The target is a cysteine-rich CPCC domain-containing protein from Actinomycetes, possibly just one domain of it, and the binder is a nanobody.

Target sequence: MDTRRPCPCCGHLVFDIEDGWPGSFAICPICFWEDDPQQFRWPFMPRGANRVSLVEAQKNFQAFGACDQQGRRFTRPPAGDEPLDPDWRPIDPAEDFFEDWRSGSHRPWPVTPSVICWWLPGEPLRSRSRRCRTWW

Starting nanobody: QVQLQESGGGLVQPGGSLRLSCAASGSTISGKHVGWYRQAPGKQREPVAISAYNGLTLYAEPVKGRFTISRDNAQNKVYLQMNSLKPEDTAVYYCWLKRPGSPYDSWGQGTQVTVSS

Predicted starting complex, target first:
């Protein structure tokens, strides 16, 4: 069983559940994104471990291959054992719903059983929740 | 407060080698990202090499295969071995430290590396 997990910014299988993903604080060798649990939980939050929000980082990766301009100097192509996770996709603001980080910042992490992995199948839209199978 | 002090810079001929050292005090480097950035005259400070807290090393493309970052958590030191130096490596080299998850970086005072024939 592969313990690799997708980088939230680029989707490539570079992080490891055994290192504490999501929220390991490891740095993606492909796009330079630091795996920040706050910016994972609140993808529109700027100025966490990364200067830009996760949503902005995903757009940057599609445009120029790095999470931000500084990261362009460190990026590299995926290695053969770093494929794109076939289940992963970037955030779609029209379909994916997240806590407002300005109003929810005091809630305990990670004791809520909500699903925050947007790319995985979740509850019906009215529930607006998703499940990370290995989160807990 | 962490303080970072670089040493080992100097003047070297193209093709030569230097080893930079960074001594940290006031906080341990264990569990933190550490690395080296550089700034040439008239240019923005740019990343060179990073040793992430979990052992992953990252290198900027121009230095891959020529530079090697290492760290000694027990001695609270970070090193940069620079081989096959080129004139375009001329810059002030800064030691860098960042706690995982923090938006704030710590920097040393810098050490000059000059590669000139």
């Amino acid at each position: 069983m592969d313990t690799r997990r997708p980088c939230p910014c680029c989707g490539h299988l570079v992080f490891d559940i055994e290192d504490g993903w999501p929220g390991s604080f490891a740095i993606c060798p492909i796009c330079f994104w630091e795996d920040d649990p706050q910016q994972f939980r609140w993808p529109f939050m700027p100025r966490g471990a990364n200067r830009v929000s996760l949503v902005e980082a995903q757009k940057n990766f599609q445009a120029f291959g790095a999470c931000d301009q500084q990261g362009r100097r460190f990026t590299r192509p995926p290695a053969g054992d770093e494929p794109l996770d076939p289940d992963w996709r970037p955030i779609d603001p029209a379909e994916d719903f997240f806590e407002d980080w300005r109003s929810g910042s005091h809630r305990p992490w990670p004791v809520t059983p909500s699903v925050i992995c947007w790319w995985l199948p979740g509850e019906p839209l009215r529930s607006r929740s998703r499940r990370c199978r290995t989160w807990w | 407060q962490v303080q970072l002090q670089e040493s080992g810079g100097g003047l070297v001929q193209p093709g030569g080698s230097l080893r930079l050292s960074c001594a940290a005090s006031g906080s341990t480097i264990s569990g933190k990202h550490v690395g080296w950035y550089r700034q040439a005259p008239g240019k923005q400070r740019e990343p060179v090499a990073i040793s992430a807290y979990n052992g992953l090393t990252l290198y900027a493309e121009p230095v891959k295969g020529r530079f090697t970052i290492s760290r000694d958590n027990a001695q609270n030191k970070v090193y940069l071995q620079m081989n096959s130096l080129k004139p375009e490596d001329t810059a002030v080299y800064y030691c860098w430290l960042k706690r995982p998850g923090s938006p704030y970086d710590s920097w040393g005072q810098g050490t000059q590396v000059t590669v000139s024939s």

The target's site includes strand residues F25, A26, I27, F32 and E34, helical residues Q70, R73 and F74, and loops carrying S24, P29, R47, G48, A49 and R51. All structures here are computed, and every verdict on binding is a prediction from a modelled interface, not a measurement.

At the start, the nanobody's CDR1 hydrogen bonds to the target's strands, CDR2 lies across a nonpolar surface running from F25 to F74, and CDR3 reaches F25, E34 and A49. The framework meets Q70, R73 and F74. Nanobody residues are numbered sequentially along the chain. Each step mutates the nanobody and is compared with the parent, the best design so far.

What happens with I50V in CDR2 and P103I in CDR3?

Result: A large predicted loss, and the parent stays. Binder I50 rests against the target's F32 and F74, while P103 only grazes R47 and G48. Valine is a carbon shorter and may underfill the space beside those rings. But the model cannot place this variant reliably, so its contacts are unknown, and neither mutation can be blamed alone.

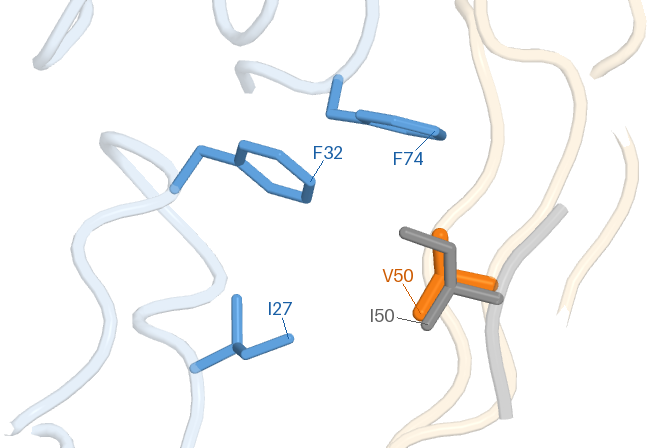
I50V near target I27, F32 and F74, with the old side chain in gray, the new one in orange and target residues in blue. Dashes in these pictures mark polar contacts in a single prediction; the text follows the consensus of the predictions, so the two can differ.

What does Y53L do in CDR2?

Result: The modelled interaction gets stronger, and Y53L is carried forward. The binder's tyrosine lies against target F25 and hydrogen bonds to the backbone of S24. Leucine gives up that bond and keeps the contact with F25. A compact nonpolar side chain may simply fit the ring better, making the hydrogen bond dispensable.

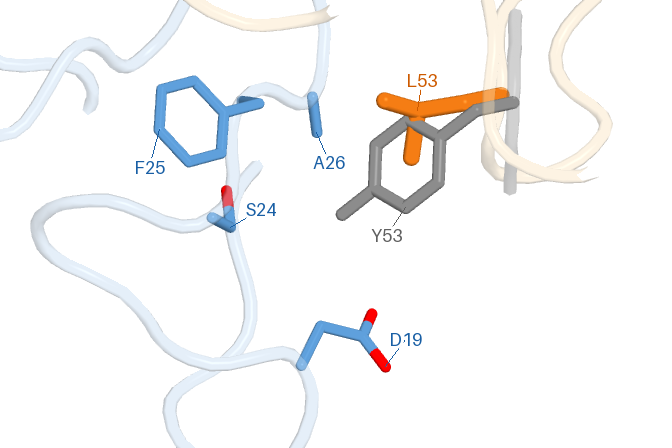
Y53L beside target D19, S24, F25 and A26.

How does the design respond to Y59S, also in CDR2?

Result: The prediction is essentially unchanged, so the parent is kept. Tyrosine and serine alike only brush the target's R73 and F74. Removing a whole ring at no apparent cost suggests that this side chain does little at the interface.

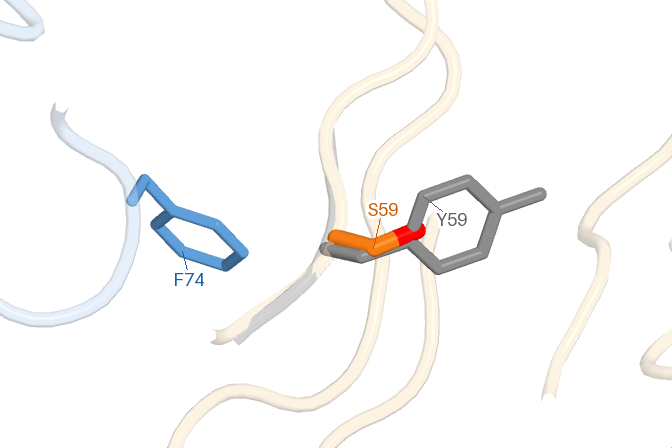
Y59S with target F74.

What about H33W in CDR1 together with A52Q in CDR2?

Result: This variant is far less likely to bind, by the model, and is dropped. Binder H33 hydrogen bonds to the target's E34 and the backbone of F25, and both it and A52 lie next to I27. No dependable complex emerges for the variant. Tryptophan may be unable to reproduce histidine's bonds, and two larger side chains may crowd the strand, but their effects cannot be separated.

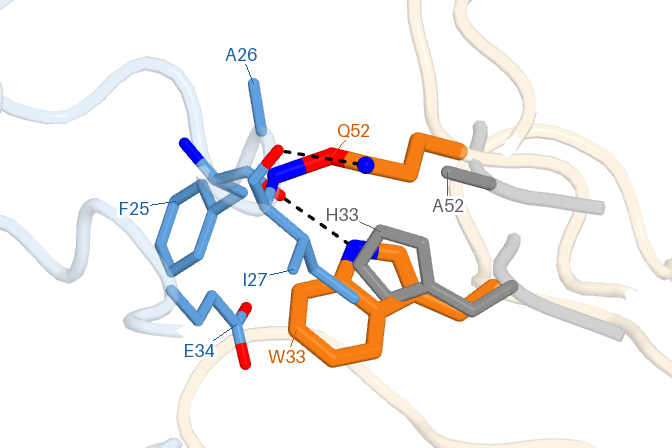
H33W/A52Q with target F25, A26, I27 and E34.

How does N54W/P100L, spanning CDR2 and CDR3, fare?

Result: The calculation strongly disfavors it. Where binder N54 hardly reaches target A26, tryptophan contacts I17 and A26 and hydrogen bonds to the S24 backbone. L100 meets F25 as the proline did, and binder L56 picks up I27. However, H33 and the G101 backbone both lose their hydrogen bonds to target E34. The new contacts seem a poor trade for those bonds, whichever mutation is responsible, and the parent stands.

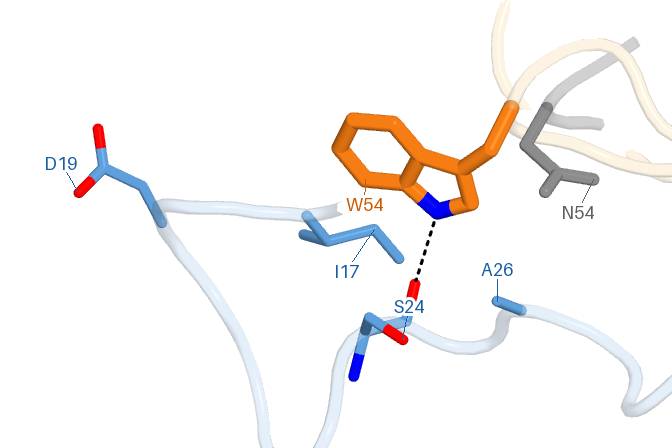
N54W among target I17, D19, S24 and A26.

What follows from L58W in CDR2?

Result: The modelled interaction gets much weaker, and the leucine stays. Binder L58 nestles among the target's P29, F32 and F74, whereas tryptophan keeps only F74. Its broad, rigid ring probably cannot enter the space that a branched leucine fills. A larger hydrophobic residue can end up touching less of the target.

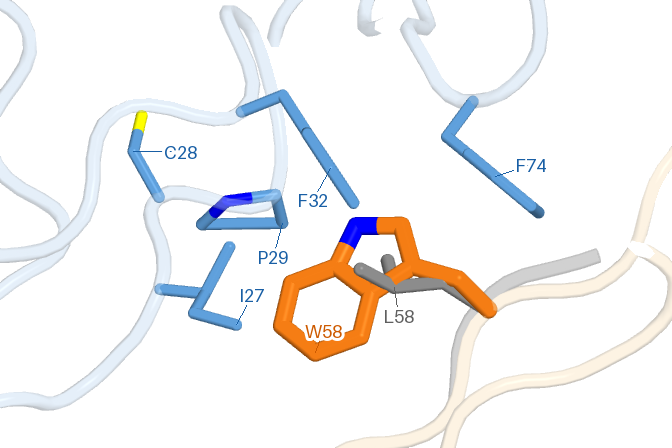
L58W with target I27, C28, P29, F32 and F74.

And S102Q, in CDR3?

Result: A predicted loss, so it is not kept. Serine and glutamine both make only marginal contact with target G48 and A49, and binder Y104 even gains a hydrogen bond to R47. The contacts do not explain the decline.

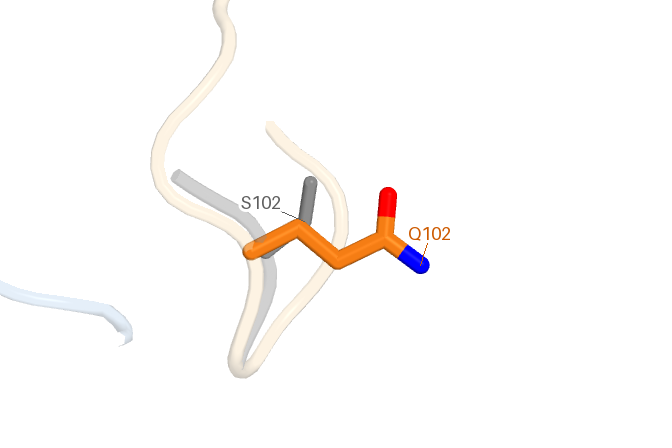
S102Q, with no target residue close enough to be drawn.

What if I50V is paired with S102G?

Result: Binding becomes far less likely, by the model, and the parent is retained. The variant has no trustworthy placement on the target. Valine shortens the binder side chain that meets F32 and F74, while glycine may loosen CDR3 near G48 and A49. Both pairs containing I50V fare badly, which casts suspicion on it, although it is never tested alone.

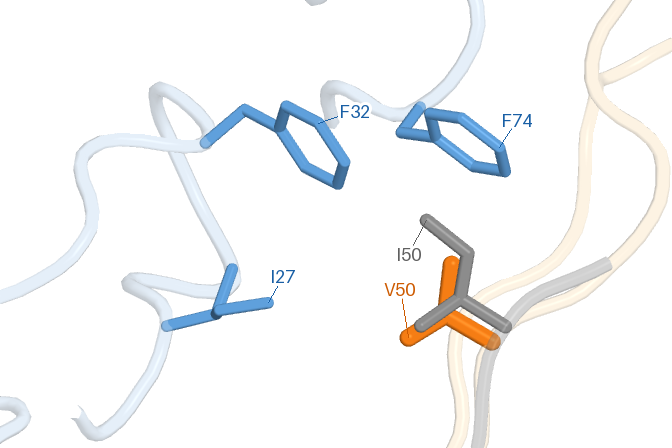
I50V with target I27, F32 and F74.

Where does L53F/Y59I take CDR2?

Result: The calculation disfavors the pair, and it is set aside. Phenylalanine contacts target F25 as leucine does, and position 59 remains at the fringe of R73 and F74. Elsewhere, binder A60 gains contact with F74 and P103 with R47, but L56 loses P29. A slight shift of the loop could explain this, though it cannot be assigned to either mutation.

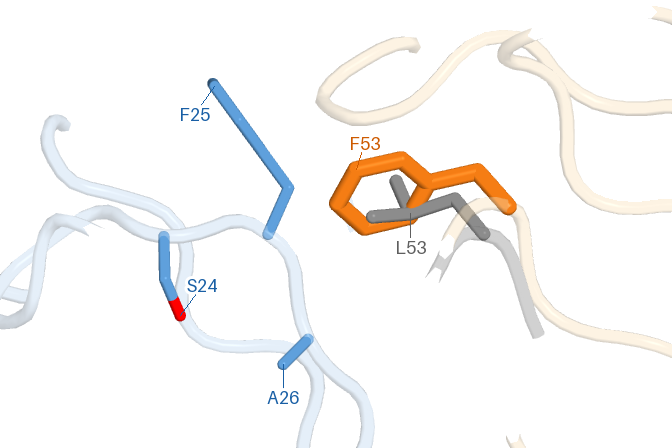
L53F beside target S24, F25 and A26.

What does Y59L do on its own?

Result: The modelled interaction stays about the same, as does the parent. The binder's tyrosine skims target R73 and F74, and leucine skims only F74. As with serine, the identity of this peripheral residue appears to matter little.

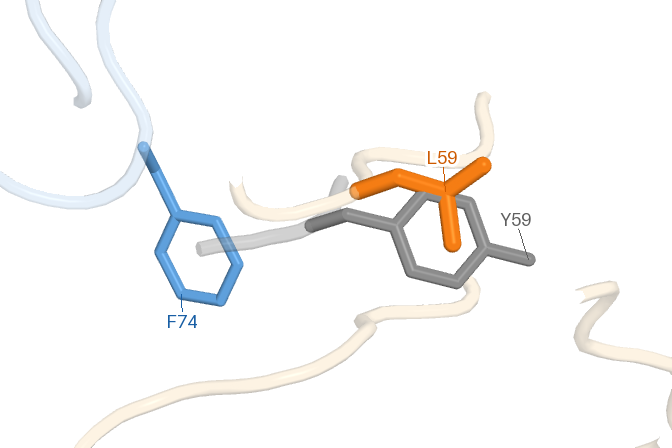
Y59L with target F74.

What comes of P103M/D105M in CDR3?

Result: A predicted gain, and this becomes the parent. Binder P103 scarcely meets the target's R47 and G48. Methionine lies along R47 and R51 and forms a backbone-to-backbone hydrogen bond with G48. Its flexible chain suits the nonpolar stems of arginines, and replacing proline frees a backbone NH. Position 105 has no persistent target contact before or after. The contacts therefore point to P103M, but removing the aspartate's charge may also contribute.

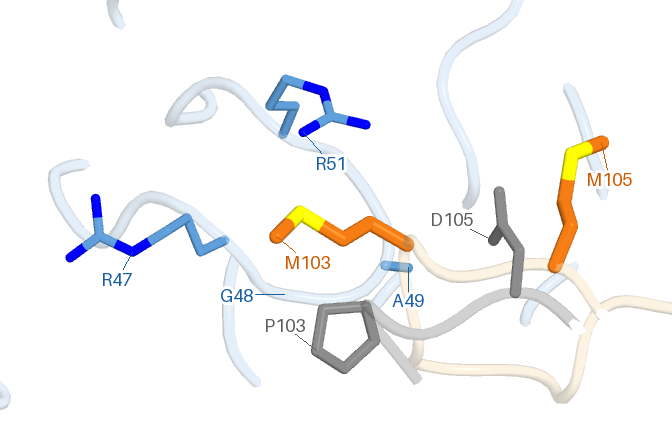
P103M/D105M with target R47, G48, A49 and R51.

How does G101Y, in the same loop, turn out?

Result: The calculation strongly disfavors it, so glycine remains. The backbone of binder G101 hydrogen bonds to target E34 and to the backbone of A49. With tyrosine, the model finds no convincing way to dock the nanobody. Such a close backbone approach probably leaves little room for a side chain, and may need a bend that glycine adopts most easily.

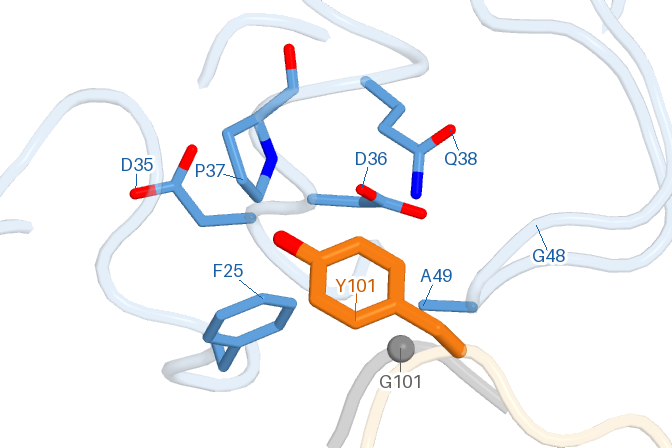
G101Y laid onto the parent's pose, with target F25, D35, D36, P37, Q38, G48 and A49.

What happens when L53Y restores the original CDR2 residue?

Result: The predicted loss is large, and leucine is kept. The contact between binder L53 and target F25 gives way to a complex too uncertain to interpret. The direction agrees with the earlier Y53L step, but the contacts do not account for the size, since the starting design accommodates tyrosine. The effect may depend on the altered CDR3.

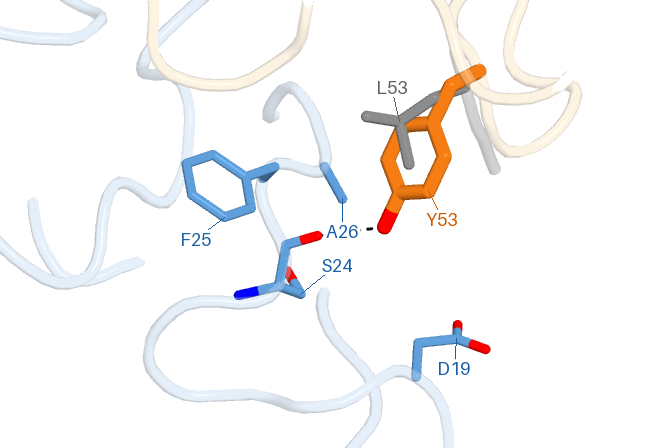
L53Y beside target D19, S24, F25 and A26.

What does A52D/Y59S do to CDR2?

Result: The variant is more likely to bind, by the model, and both mutations are carried forward. In this parent, binder A52 only grazes target I27. Aspartate sits against it and hydrogen bonds to its backbone, as suits a short acceptor beside a strand. S59 remains marginal to R73 and F74.

Binder H33 also gains close contact with E34, L53 with A26, and A60 with F74. In exchange, N54 loses A26, and the hydrogen bonds from K98 to A49 and from M103 to G48 disappear. Since Y59S alone was neutral in an earlier parent, A52D is the likelier source of the gain.

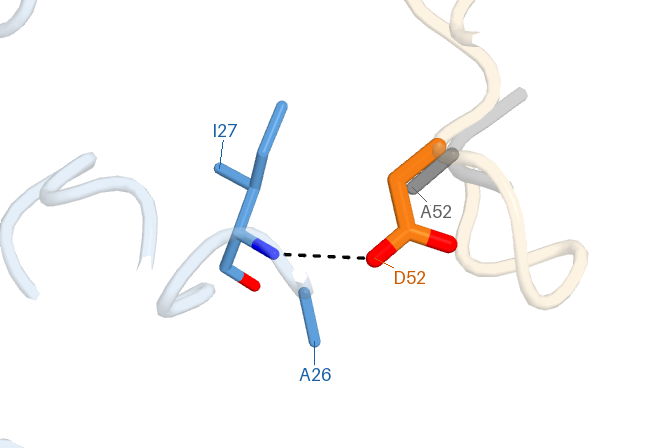
A52D with target A26 and I27.

What about L53P/L56P, both in CDR2?

Result: The modelled interaction gets much weaker, and the pair is rejected. Binder L53 covers target F25 and A26, and L56 covers P29, but neither proline holds a lasting contact. H33 also loses its snug fit against E34, and A60 its contact with F74. Proline has less reach than leucine and restricts the backbone, so the pair may both strip nonpolar contact and reshape the loop.

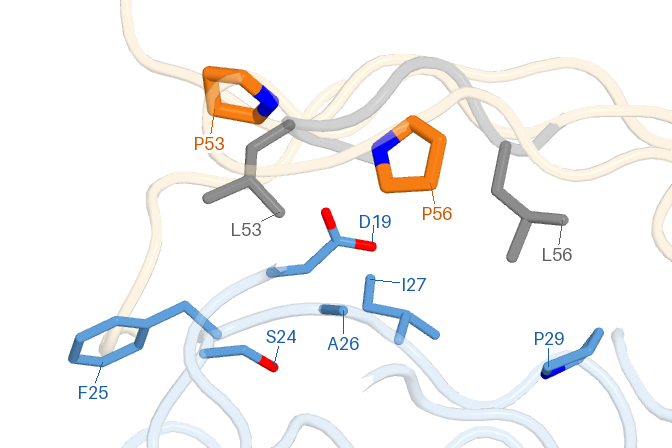
L53P/L56P with target D19, S24, F25, A26, I27 and P29.

How does H33F/S102H, in CDR1 and CDR3, compare with the parent?

Result: It is far less likely to bind, by the model, and is discarded. No reliable arrangement of the complex is found. Phenylalanine cannot make binder H33's hydrogen bonds to target E34 and the F25 backbone, which is a plausible cause. Yet S102, though only at the edge of G48 and A49, already proved sensitive to glutamine, so S102H may share the blame.

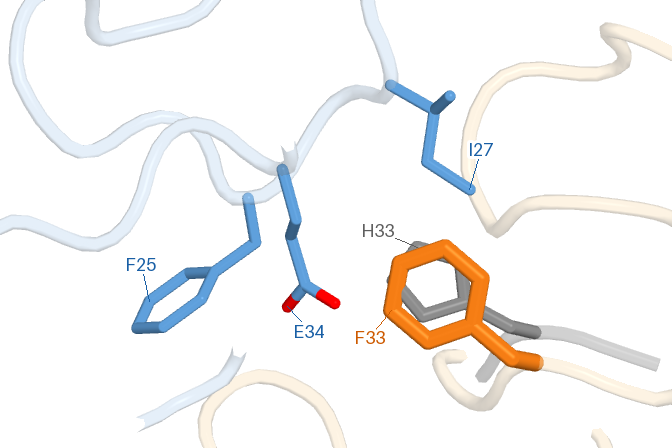
H33F with target F25, I27 and E34.

What is the effect of D52G/L56F in CDR2?

Result: A large predicted loss leaves the parent in place. Glycine removes the binder side chain that hydrogen bonds to the target's I27 backbone, and phenylalanine puts a rigid ring where leucine meets P29. Either could upset the fit, but the variant's position is too uncertain to show what happens.

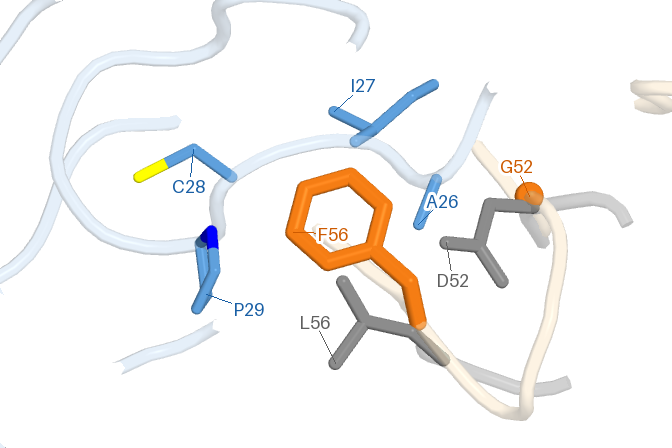
D52G/L56F laid onto the parent's pose, with target A26, I27, C28 and P29.

And what does G101L do in CDR3?

Result: The calculation strongly disfavors it, and the parent holds. Leucine reaches target F25, but the glycine's backbone hydrogen bonds to E34 and A49 are gone. Together with G101Y, this suggests that a bulky side chain here pushes the loop away from its polar partners, and that added nonpolar contact does not compensate.

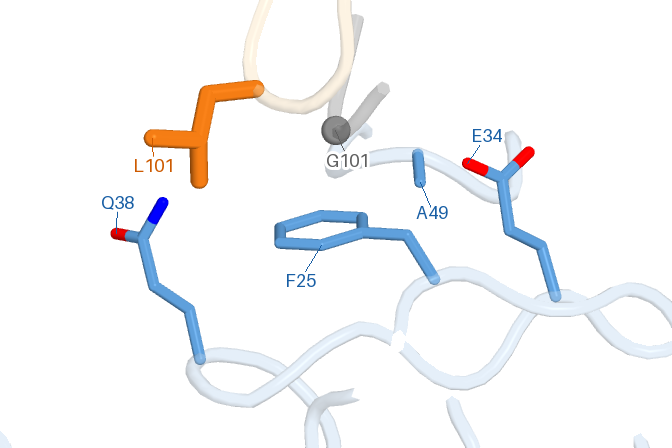
G101L with target F25, E34, Q38 and A49.

The best design overall carries A52D/Y53L/Y59S/P103M/D105M. Its modelled interaction is much stronger than that of the starting nanobody, and its interface is predicted with confidence.

Final nanobody: QVQLQESGGGLVQPGGSLRLSCAASGSTISGKHVGWYRQAPGKQREPVAISDLNGLTLSAEPVKGRFTISRDNAQNKVYLQMNSLKPEDTAVYYCWLKRPGSMYMSWGQGTQVTVSS

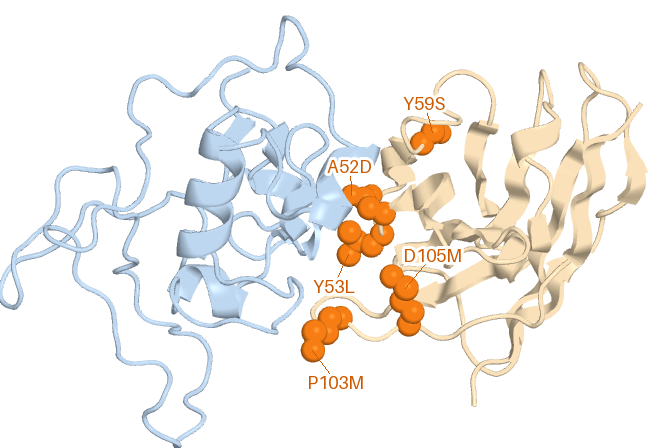
The final complex, with the target in pale blue, the binder in pale orange and side chains that differ from the start as orange spheres.

So what does this target want from a binder? The predictions favor well-fitted aliphatic side chains over its nonpolar surface: binder I50 and L58 against F32 and F74, L56 and L58 against P29, and L53 against F25 and A26. Binder P100 adds to the cover of F25. Around the target's R73 to T75, P47 and A60 supply nonpolar contact, while E61 and K64 hydrogen bond to the backbone.

The predictions also favor a precise polar network around target E34, with a histidine at binder position 33, a salt bridge from K98, and a glycine at 101 whose backbone bonds to both E34 and A49. Designs with an aspartate at 52, bonding to the I27 backbone, and a methionine at 103, lying along R47, do better, although each arrives with a second mutation. Position 59 accepts serine or leucine with little predicted change.

The changes to avoid, by the model, are bulk at 101, tryptophan at 58, tyrosine at 53 and glutamine at 102. On the less direct evidence of paired mutations, the predictions also argue against shortening I50, replacing H33 with a larger aromatic residue, putting prolines at 53 and 56, and gaining new contacts at the expense of the hydrogen bonds to E34.